User: A lone tyrosine sits on a helix at the site this nanobody faces, on a DinB-like domain-containing protein from Christiangramia.

Target: MKNRTENIIKSLSEVFEGEPWYGDSVMRKLENVPYVIGYKTCNPESHSAAQIVGHLIAWKTFAIEKLKCNDEFSIEIDTEKDWPDIKVHTQEEWEALKRKLVAAQSEIYKCLNKKEDDSYLEEKVNGKDYDFYSLLNGVIQHDIYHLGQIGLIESQLKKKEMNPGIFRD

Starting nanobody: EVQLQASGGGLVQAGGSLRLSCAASRSLLLFLQMGWYRQAPGKQRELVASIDLDGDTKYPDSVKGRFAISRDNAENTVYLQMNSLKPEDTAVYYCNTIGVTGKEFWGQGTQVTVSS

The two are predicted to dock like this:
């Protein structure tokens, strides 16, 4: 019986590619971010939409590795593993990055579909003081958190392009 | 939910060409695989072309070299270019996608009839 896992999959899917109550899913939002906006930052100390996508891929990869019992895998906060140095210079590179994000999400679903029941949800994630239920809920929350940031970045940068005299660097 | 609308079928002379279109209601980035299948009367539905997320294509020998699958991400549309058509290509053609979760979606069929 996998009722909790199936509910987690529904929530993951709704937030990532579905029609969530609050508006755009991650992929709906990214469909509307052109590559020229995707690599720009609002200021030198902030992340671009592309850097945020790389960060999402990194932590989905963390979840995948832990679901596969690769206990040696880790990500240290504020390192290259946490925030990969994403370079997007062409439309094709932007599309490729989005495909990597979709591939990571698909691999999470594959790992969850392979579970026989919900018992793994109460198991401690190796090297952490939380269980898989918390990890997966965290992946859902992480998507929502960064979706809001991407939406704000997109809005601010599109206003700069429409009204350049108002939004000086 | 994903909706798929297939079109472009019709009557064509042997040796002719047709292009089928499959318009998706969602971004093609959300599909791990997209494909075209056909079913002639009394026969099982068979794959005629597929394209995966990375753009890798597959064709059975019966259509290889004559059919080409492609996609237009801006229009959310998958195409099947069918050249050098033969009477044995006569069938109802269906588009199909596999979503990120592994769920399959099917379009309504479009009839292709190849006369000799």
């Amino acid at each position: 019986m996998k009722n909790r896992t199936e509910n987690i999959i529904k929530s993951l899917s709704e937030v990532f590619e579905g029609e969530p109550w609050y508006g755009d899913s991650v992929m709906r939002k990214l469909e509307n971010v052109p590559y020229v906006i995707g690599y720009k930052t609002c200021n030198p100390e902030s992340h671009s939409a592309a850097q945020i996508v790389g960060h999402l891929i990194a932590w989905k990869t963390f979840a995948i590795e832990k679901l596969k019992c690769n206990d040696e895998f880790s990500i240290e906060i504020d390192t290259e593993k946490d925030w990969p140095d994403i370079k997007v210079h062409t439309q094709e590179e932007w599309e490729a990055l989005k495909r990597k994000l979709v591939a990571a999400q698909s691999e999470i679903y594959k790992c969850l579909n392979k579970k026989e029941d919900d018992s793994y949800l109460e198991e401690k994630v190796n090297g952490k003081d939380y269980d898989f239920y918390s990890l997966l809920n965290g992946v859902i929350q992480h998507d929502i958190y960064h979706l809001g940031q991407i939406g704000l970045i997109e809005s601010q940068l599109k206003k700069k392009e429409m009204n350049p005299g108002i939004f000086r660097d | 939910e994903v909706q798929l609308q297939a079109s472009g079928g019709g009557l064509v002379q042997a040796g002719g060409s047709l292009r089928l279109s499959c318009a998706a209601s969602r971004s093609l980035l959300l599909f791990l695989q997209m494909g075209w299948y056909r079913q002639a009367p009394g026969k099982q539905r068979e794959l005629v072309a597929s394209i995966d997320l990375d753009g890798d294509t597959k064709y059975p020998d019966s259509v290889k070299g004559r059919f080409a699958i492609s996609r237009d991400n801006a229009e959310n549309t998958v195409y099947l270019q069918m050249n050098s058509l033969k009477p044995e290509d006569t069938a109802v053609y269906y588009c199909n996608t596999i979503g990120v979760t592994g769920k399959e979606f099917w379009g309504q069929g479009t009839q292709v009839t190849v006369s000799s």

How should I read the results?

Reply: Every structure and effect here is computed, and none rests on a binding measurement. Numbering runs sequentially along each chain, without an antibody scheme. Swaps are always in the nanobody, and each variant is compared with the parent sequence, the best so far.

User: What about serine 27 to valine, leucine 53 to tyrosine and threonine 101 to aspartate?

Reply: In the parent, these touch the target's Glu31, Arg99 and Val102, and Tyr109, respectively. The variant ranks far worse. The model cannot place it reliably, so no contact explains the loss.

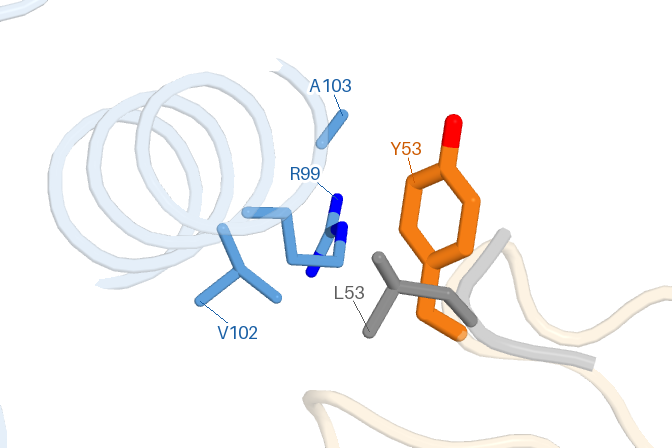
Leucine 53 to tyrosine, overlaid on the earlier pose near target Arg99, Val102 and Ala103, with old side chain gray, new orange and target blue. The close-ups each come from a single predicted structure, whose polar contacts are dashed; the description keeps to bonds found in a majority of the models.

User: And serine 27 to aspartate, leucine 32 to phenylalanine and leucine 53 to tyrosine?

Reply: The added position, Leu32 in CDR1, rests on target Ser106. This set is predicted to be very damaging, and its pose is uncertain. Both variants contain Tyr53, but neither isolates it.

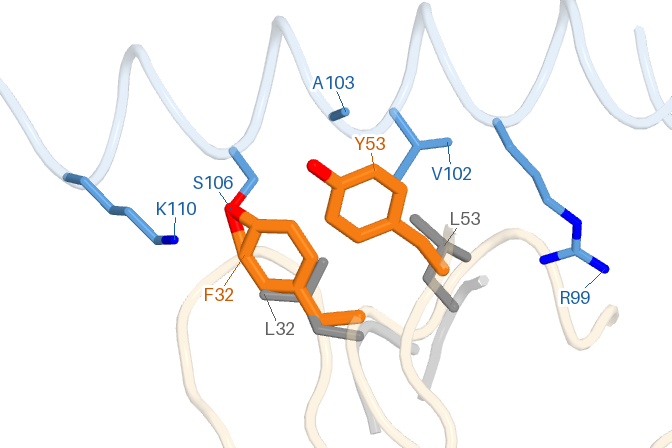
Leucine 53 to tyrosine and leucine 32 to phenylalanine near target Arg99, Val102 and Ser106.

User: Serine 27 to leucine, leucine 29 to serine and leucine 32 to phenylalanine?

Reply: All lie in CDR1, where Leu29 meets target Met27 and Lys98. Binding is less likely, by the model. Without a dependable pose, the cause stays open.

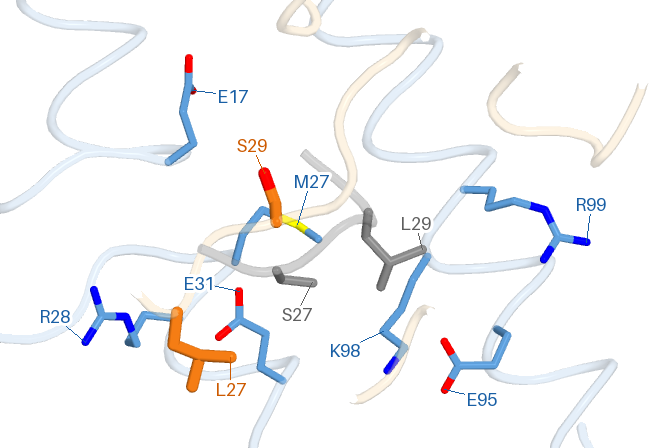
Leucine 29 to serine and serine 27 to leucine, overlaid on the earlier pose near target Met27, Glu31 and Lys98.

User: Leucine 29 to arginine, valine 100 to isoleucine and threonine 101 to glutamine?

Reply: Val100 in CDR3 lies against target Val102, Gln105, Ser106 and Tyr109, beside Thr101. The trio is expected to enhance affinity and becomes the parent sequence. Arg29 forms a salt bridge with target Glu95, despite nearby Lys98. Ile100 reaches target Phe16 and Glu17, keeping a backbone hydrogen bond to Ser106, while Gln101 hydrogen-bonds to target Ser13 and Glu17. The nanobody's Asp54 also pairs with target Arg99. Longer reach probably helps, though the credit is shared.

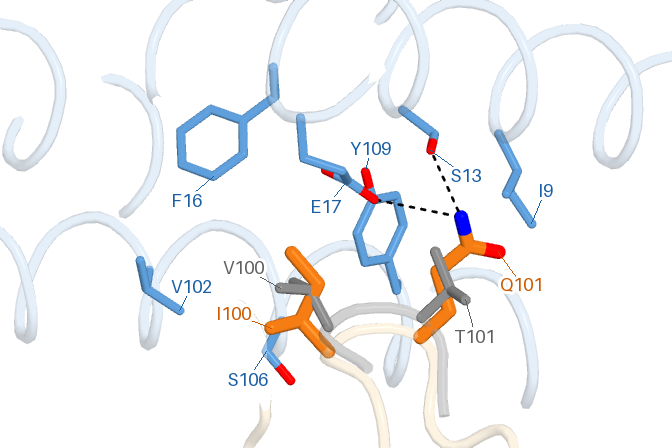
Valine 100 to isoleucine and threonine 101 to glutamine among target Ser13, Phe16, Glu17 and Tyr109.

User: Leucine 32 to arginine, leucine 53 to threonine and aspartate 54 to valine?

Reply: Leu32 covers target Ser106, while the CDR2 pair holds target Arg99 and Val102. The change is predicted to be harmful. Arg32 hydrogen-bonds to target Ser106 but approaches the similarly charged Lys110. Thr53 only grazes target Arg99 and the salt bridge goes, so repulsion and a looser grip may both contribute.

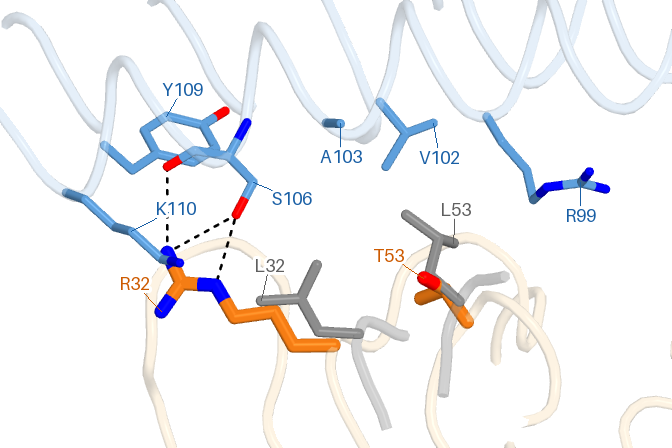
Leucine 32 to arginine and leucine 53 to threonine near target Arg99, Ser106 and Lys110.

User: Arginine 29 to valine, leucine 53 to tryptophan and aspartate 54 to asparagine?

Reply: Arg29 and Asp54 bridge to target Glu95 and Arg99, and Leu53 touches Arg99 and Val102. This variant ranks worse. Trp53 spreads over target Arg99, Lys100 and Ala103, and Val29 meets Arg99, but that apparently cannot replace the two charge pairs.

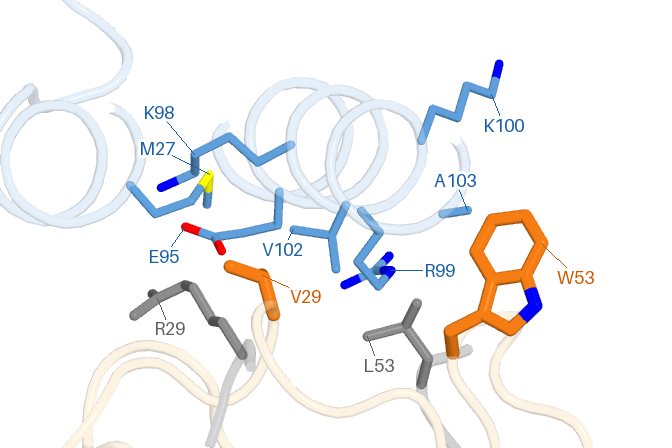
Arginine 29 to valine and leucine 53 to tryptophan near target Glu95, Arg99 and Ala103.

User: Arginine 26 to asparagine, leucine 30 to tyrosine and glutamine 101 to histidine?

Reply: Arg26 bonds to the backbone of target Glu17, Leu30 lies on Glu17 and Met27, and Gln101 engages Ser13, Glu17 and Tyr109. The swaps are expected to reduce affinity sharply. His101 keeps glutamine's partners, so suspicion falls on CDR1, where Asn26 loses contact and Tyr30 trades target Glu17 for Glu31.

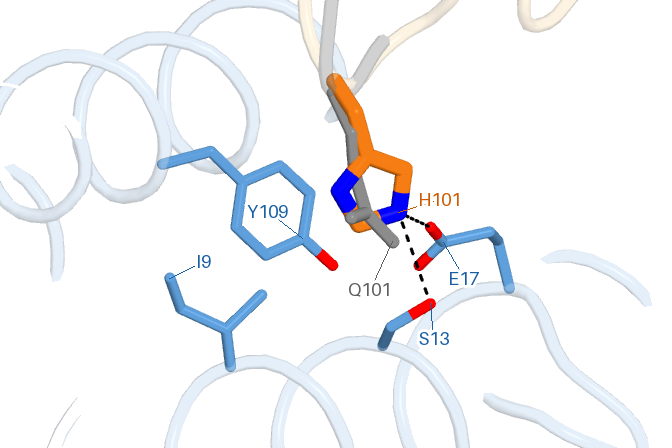
Glutamine 101 to histidine beside target Ser13, Glu17 and Tyr109.

User: Leucine 32 to proline and isoleucine 100 to methionine?

Reply: Both parent residues meet target Ser106, and Ile100 also touches Phe16, Glu17, Val102 and Tyr109. The pair is far less likely to bind, by the model. No trustworthy pose emerges. Proline might distort CDR1, but that is conjecture.

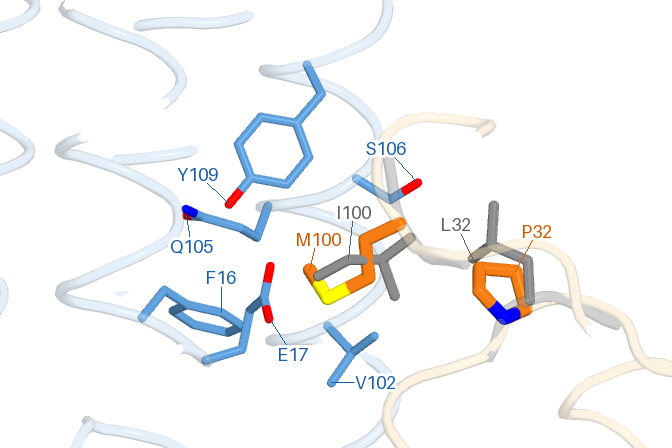
Isoleucine 100 to methionine and leucine 32 to proline near target Phe16, Ser106 and Tyr109.

User: Arginine 29 to alanine, leucine 53 to phenylalanine and isoleucine 100 to valine?

Reply: Their partners include target Glu95, Arg99 and Phe16, respectively. The combination is predicted to be damaging. Ala29 makes only glancing contacts, Val100 falls short of target Phe16, and Phe53 trades target Val102 for Ala103. The nanobody's Asp54 also loses its salt bridge. Lost charge pairing and packing are plausible causes.

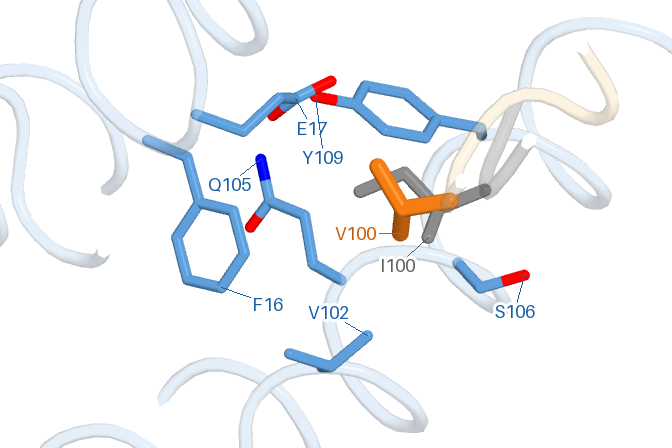
Isoleucine 100 to valine among target Phe16, Val102 and Tyr109.

User: Leucine 32 to methionine and glycine 102 to asparagine?

Reply: Leu32 touches target Ser106, while Gly102 in CDR3 has no lasting partner. These swaps are predicted to be advantageous and are carried forward. Met32 keeps the contact, and Asn102 hydrogen-bonds to both side chain and backbone of target Ser106 while leaning on Lys110. Ile100 adds packing against target Gln105 and Ser106. The amide plausibly exploits polar groups that glycine left unused, though neither swap appears alone.

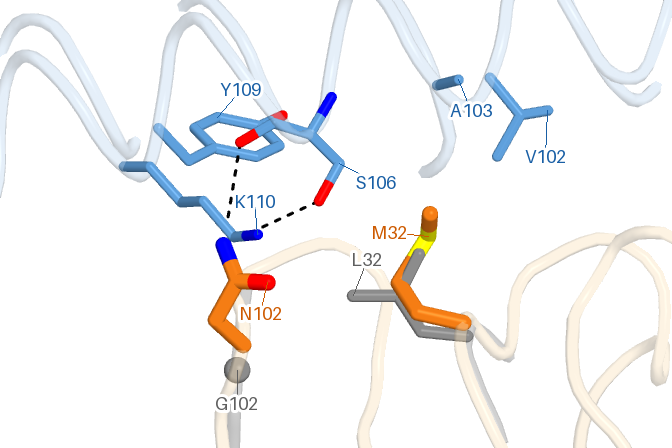
Leucine 32 to methionine and glycine 102 to asparagine around target Ser106 and Lys110.

User: Glutamine 33 to asparagine, aspartate 56 to serine and lysine 103 to arginine?

Reply: These sit in CDR1, CDR2 and CDR3, none in steady contact with the target. They are predicted to be harmless, ranking about level, so the parent stays. The replacements find no partners either, which may explain the tie.

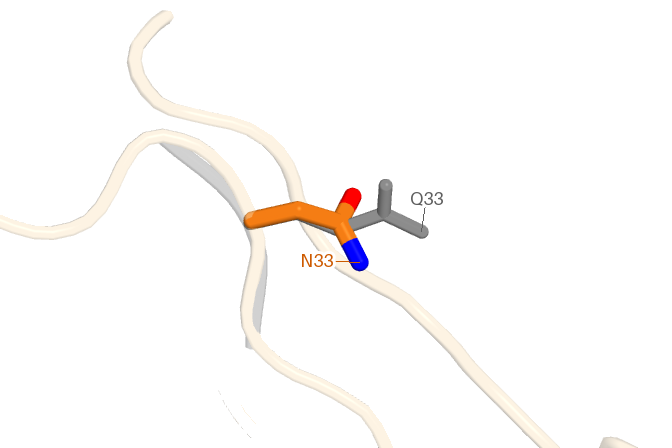
Glutamine 33 to asparagine, with no target residue close enough to draw.

User: Aspartate 56 to serine, glycine 99 to aspartate and lysine 103 to arginine?

Reply: The nanobody's Gly99, in CDR3, also lacks a stable partner. This variant ranks better and becomes the parent sequence. No replacement holds on to the target, so contacts do not explain the gain. The previous variant points toward nanobody Asp99, but it also changed position 33.

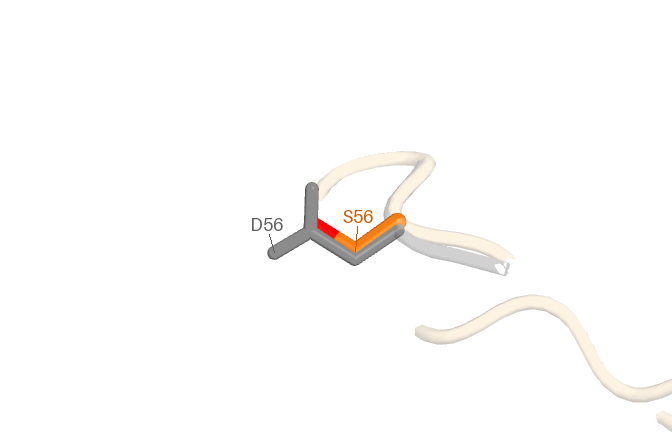
Aspartate 56 to serine, with no target residue within drawing range.

User: Leucine 30 to isoleucine, methionine 32 to arginine and aspartate 54 to serine?

Reply: The old residues meet target Glu17 and Met27, Ser106, and Arg99, respectively. The set is predicted to be very harmful, and no reliable pose shows why. It does echo the earlier loss that combined Arg32 with removal of Asp54.

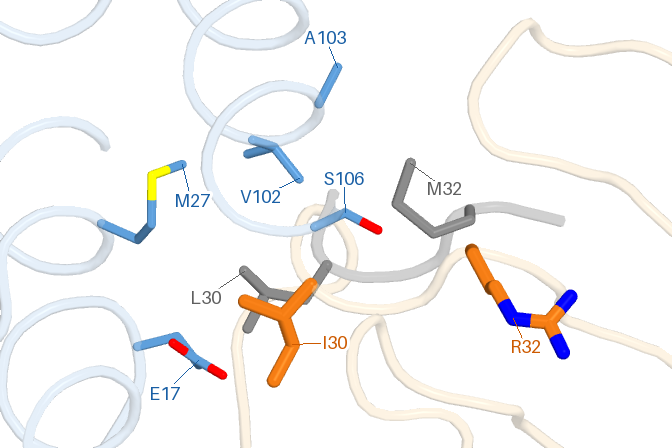
Leucine 30 to isoleucine and methionine 32 to arginine near target Glu17, Met27 and Ser106.

User: Glutamine 101 to tyrosine and asparagine 102 to aspartate?

Reply: Gln101 now engages target Ser13 and Tyr109, and Asn102 holds Ser106 and Lys110. Predicted affinity is greatly reduced. Tyr101 moves to target Glu6, Ile9 and Lys10, and Asp102 to Asn113, while nanobody Arg26 and Leu30 lose contacts. The binder seems displaced, perhaps by the bulky ring.

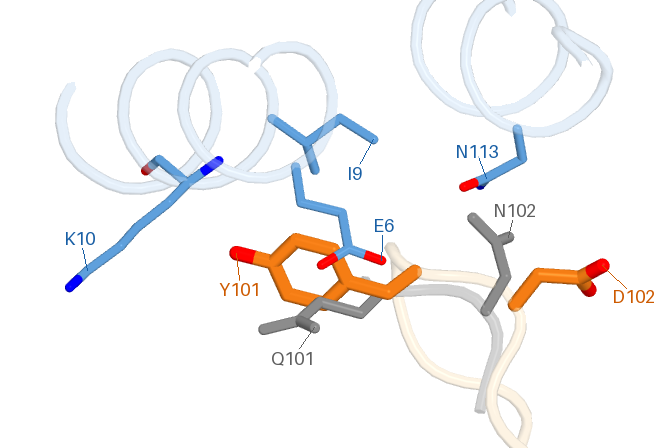
Glutamine 101 to tyrosine and asparagine 102 to aspartate near target Glu6, Ile9, Lys10 and Asn113, with the old binder overlaid on the new pose.

User: Methionine 32 to serine and asparagine 102 to phenylalanine?

Reply: Both parent side chains touch target Ser106. The variant ranks much worse. Ser32 loses contact, Phe102 keeps only target Lys110, and CDR2 lets go of target Arg99. A phenyl ring cannot reproduce the amide's hydrogen bonds, which probably contributes.

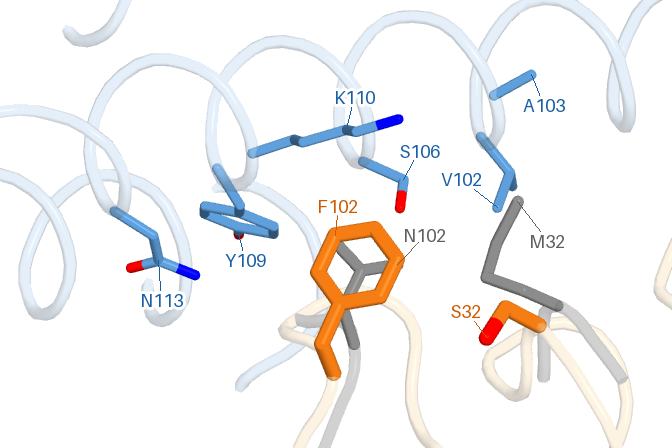
Asparagine 102 to phenylalanine and methionine 32 to serine near target Ser106 and Lys110.

User: Arginine 26 to isoleucine, methionine 32 to phenylalanine and leucine 53 to isoleucine?

Reply: These contact target Glu17, Ser106, and the patch of Arg99, Val102 and Ala103, respectively. Binding becomes much less likely, by the model. Ile26 has no partner, Ile53 misses target Ala103, and Phe32 merely brushes target Ser106. The nanobody's Asn102 loses its hydrogen bonds there too, perhaps crowded by the ring.

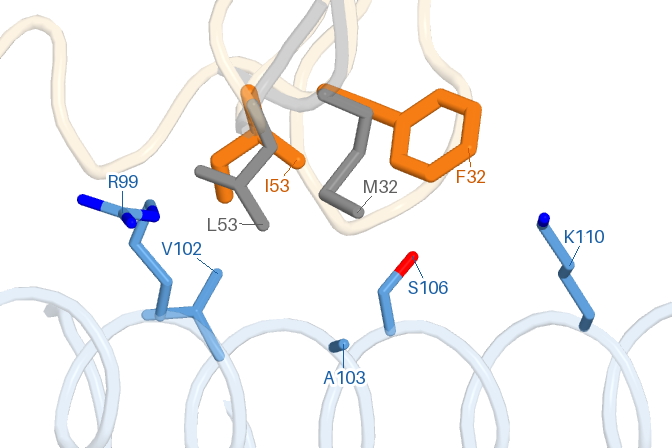
Leucine 53 to isoleucine and methionine 32 to phenylalanine near target Arg99, Val102 and Ser106.

User: Which design comes out best, and what does this target want?

Reply: The best carries Arg29, Met32, Ser56, Asp99, Ile100, Gln101, Asn102 and Arg103. It ranks far better than the start, with a confidently modelled interface.

Final nanobody: EVQLQASGGGLVQAGGSLRLSCAASRSLRLFMQMGWYRQAPGKQRELVASIDLDGSTKYPDSVKGRFAISRDNAENTVYLQMNSLKPEDTAVYYCNTIDIQNREFWGQGTQVTVSS

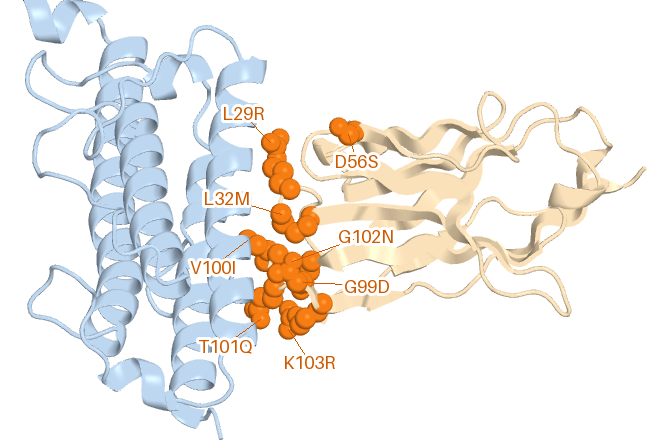
The final complex, target pale blue and binder pale orange, with side chains that differ from the start as orange spheres.

Reply: The predictions favor a CDR3 fitted around the target's Ser106 and Tyr109. That means branched, hydrophobic Ile100 reaching target Phe16 and Val102, with amides at 101 and 102 bonding to target Ser13 and Ser106. They favor complementary charges alongside: nanobody Arg29 for target Glu31 and Glu95, and Asp54 for target Arg99. The nanobody's Arg26 holds the backbone of target Glu17, while leucines at 30 and 53 and methionine at 32 supply nonpolar packing.

The predictions disfavor removing those charges, putting arginine at 32 near target Lys110, or placing aromatic rings at nanobody positions 30, 32, 53, 101 or 102. Since every variant combines swaps, each single-position preference remains an inference.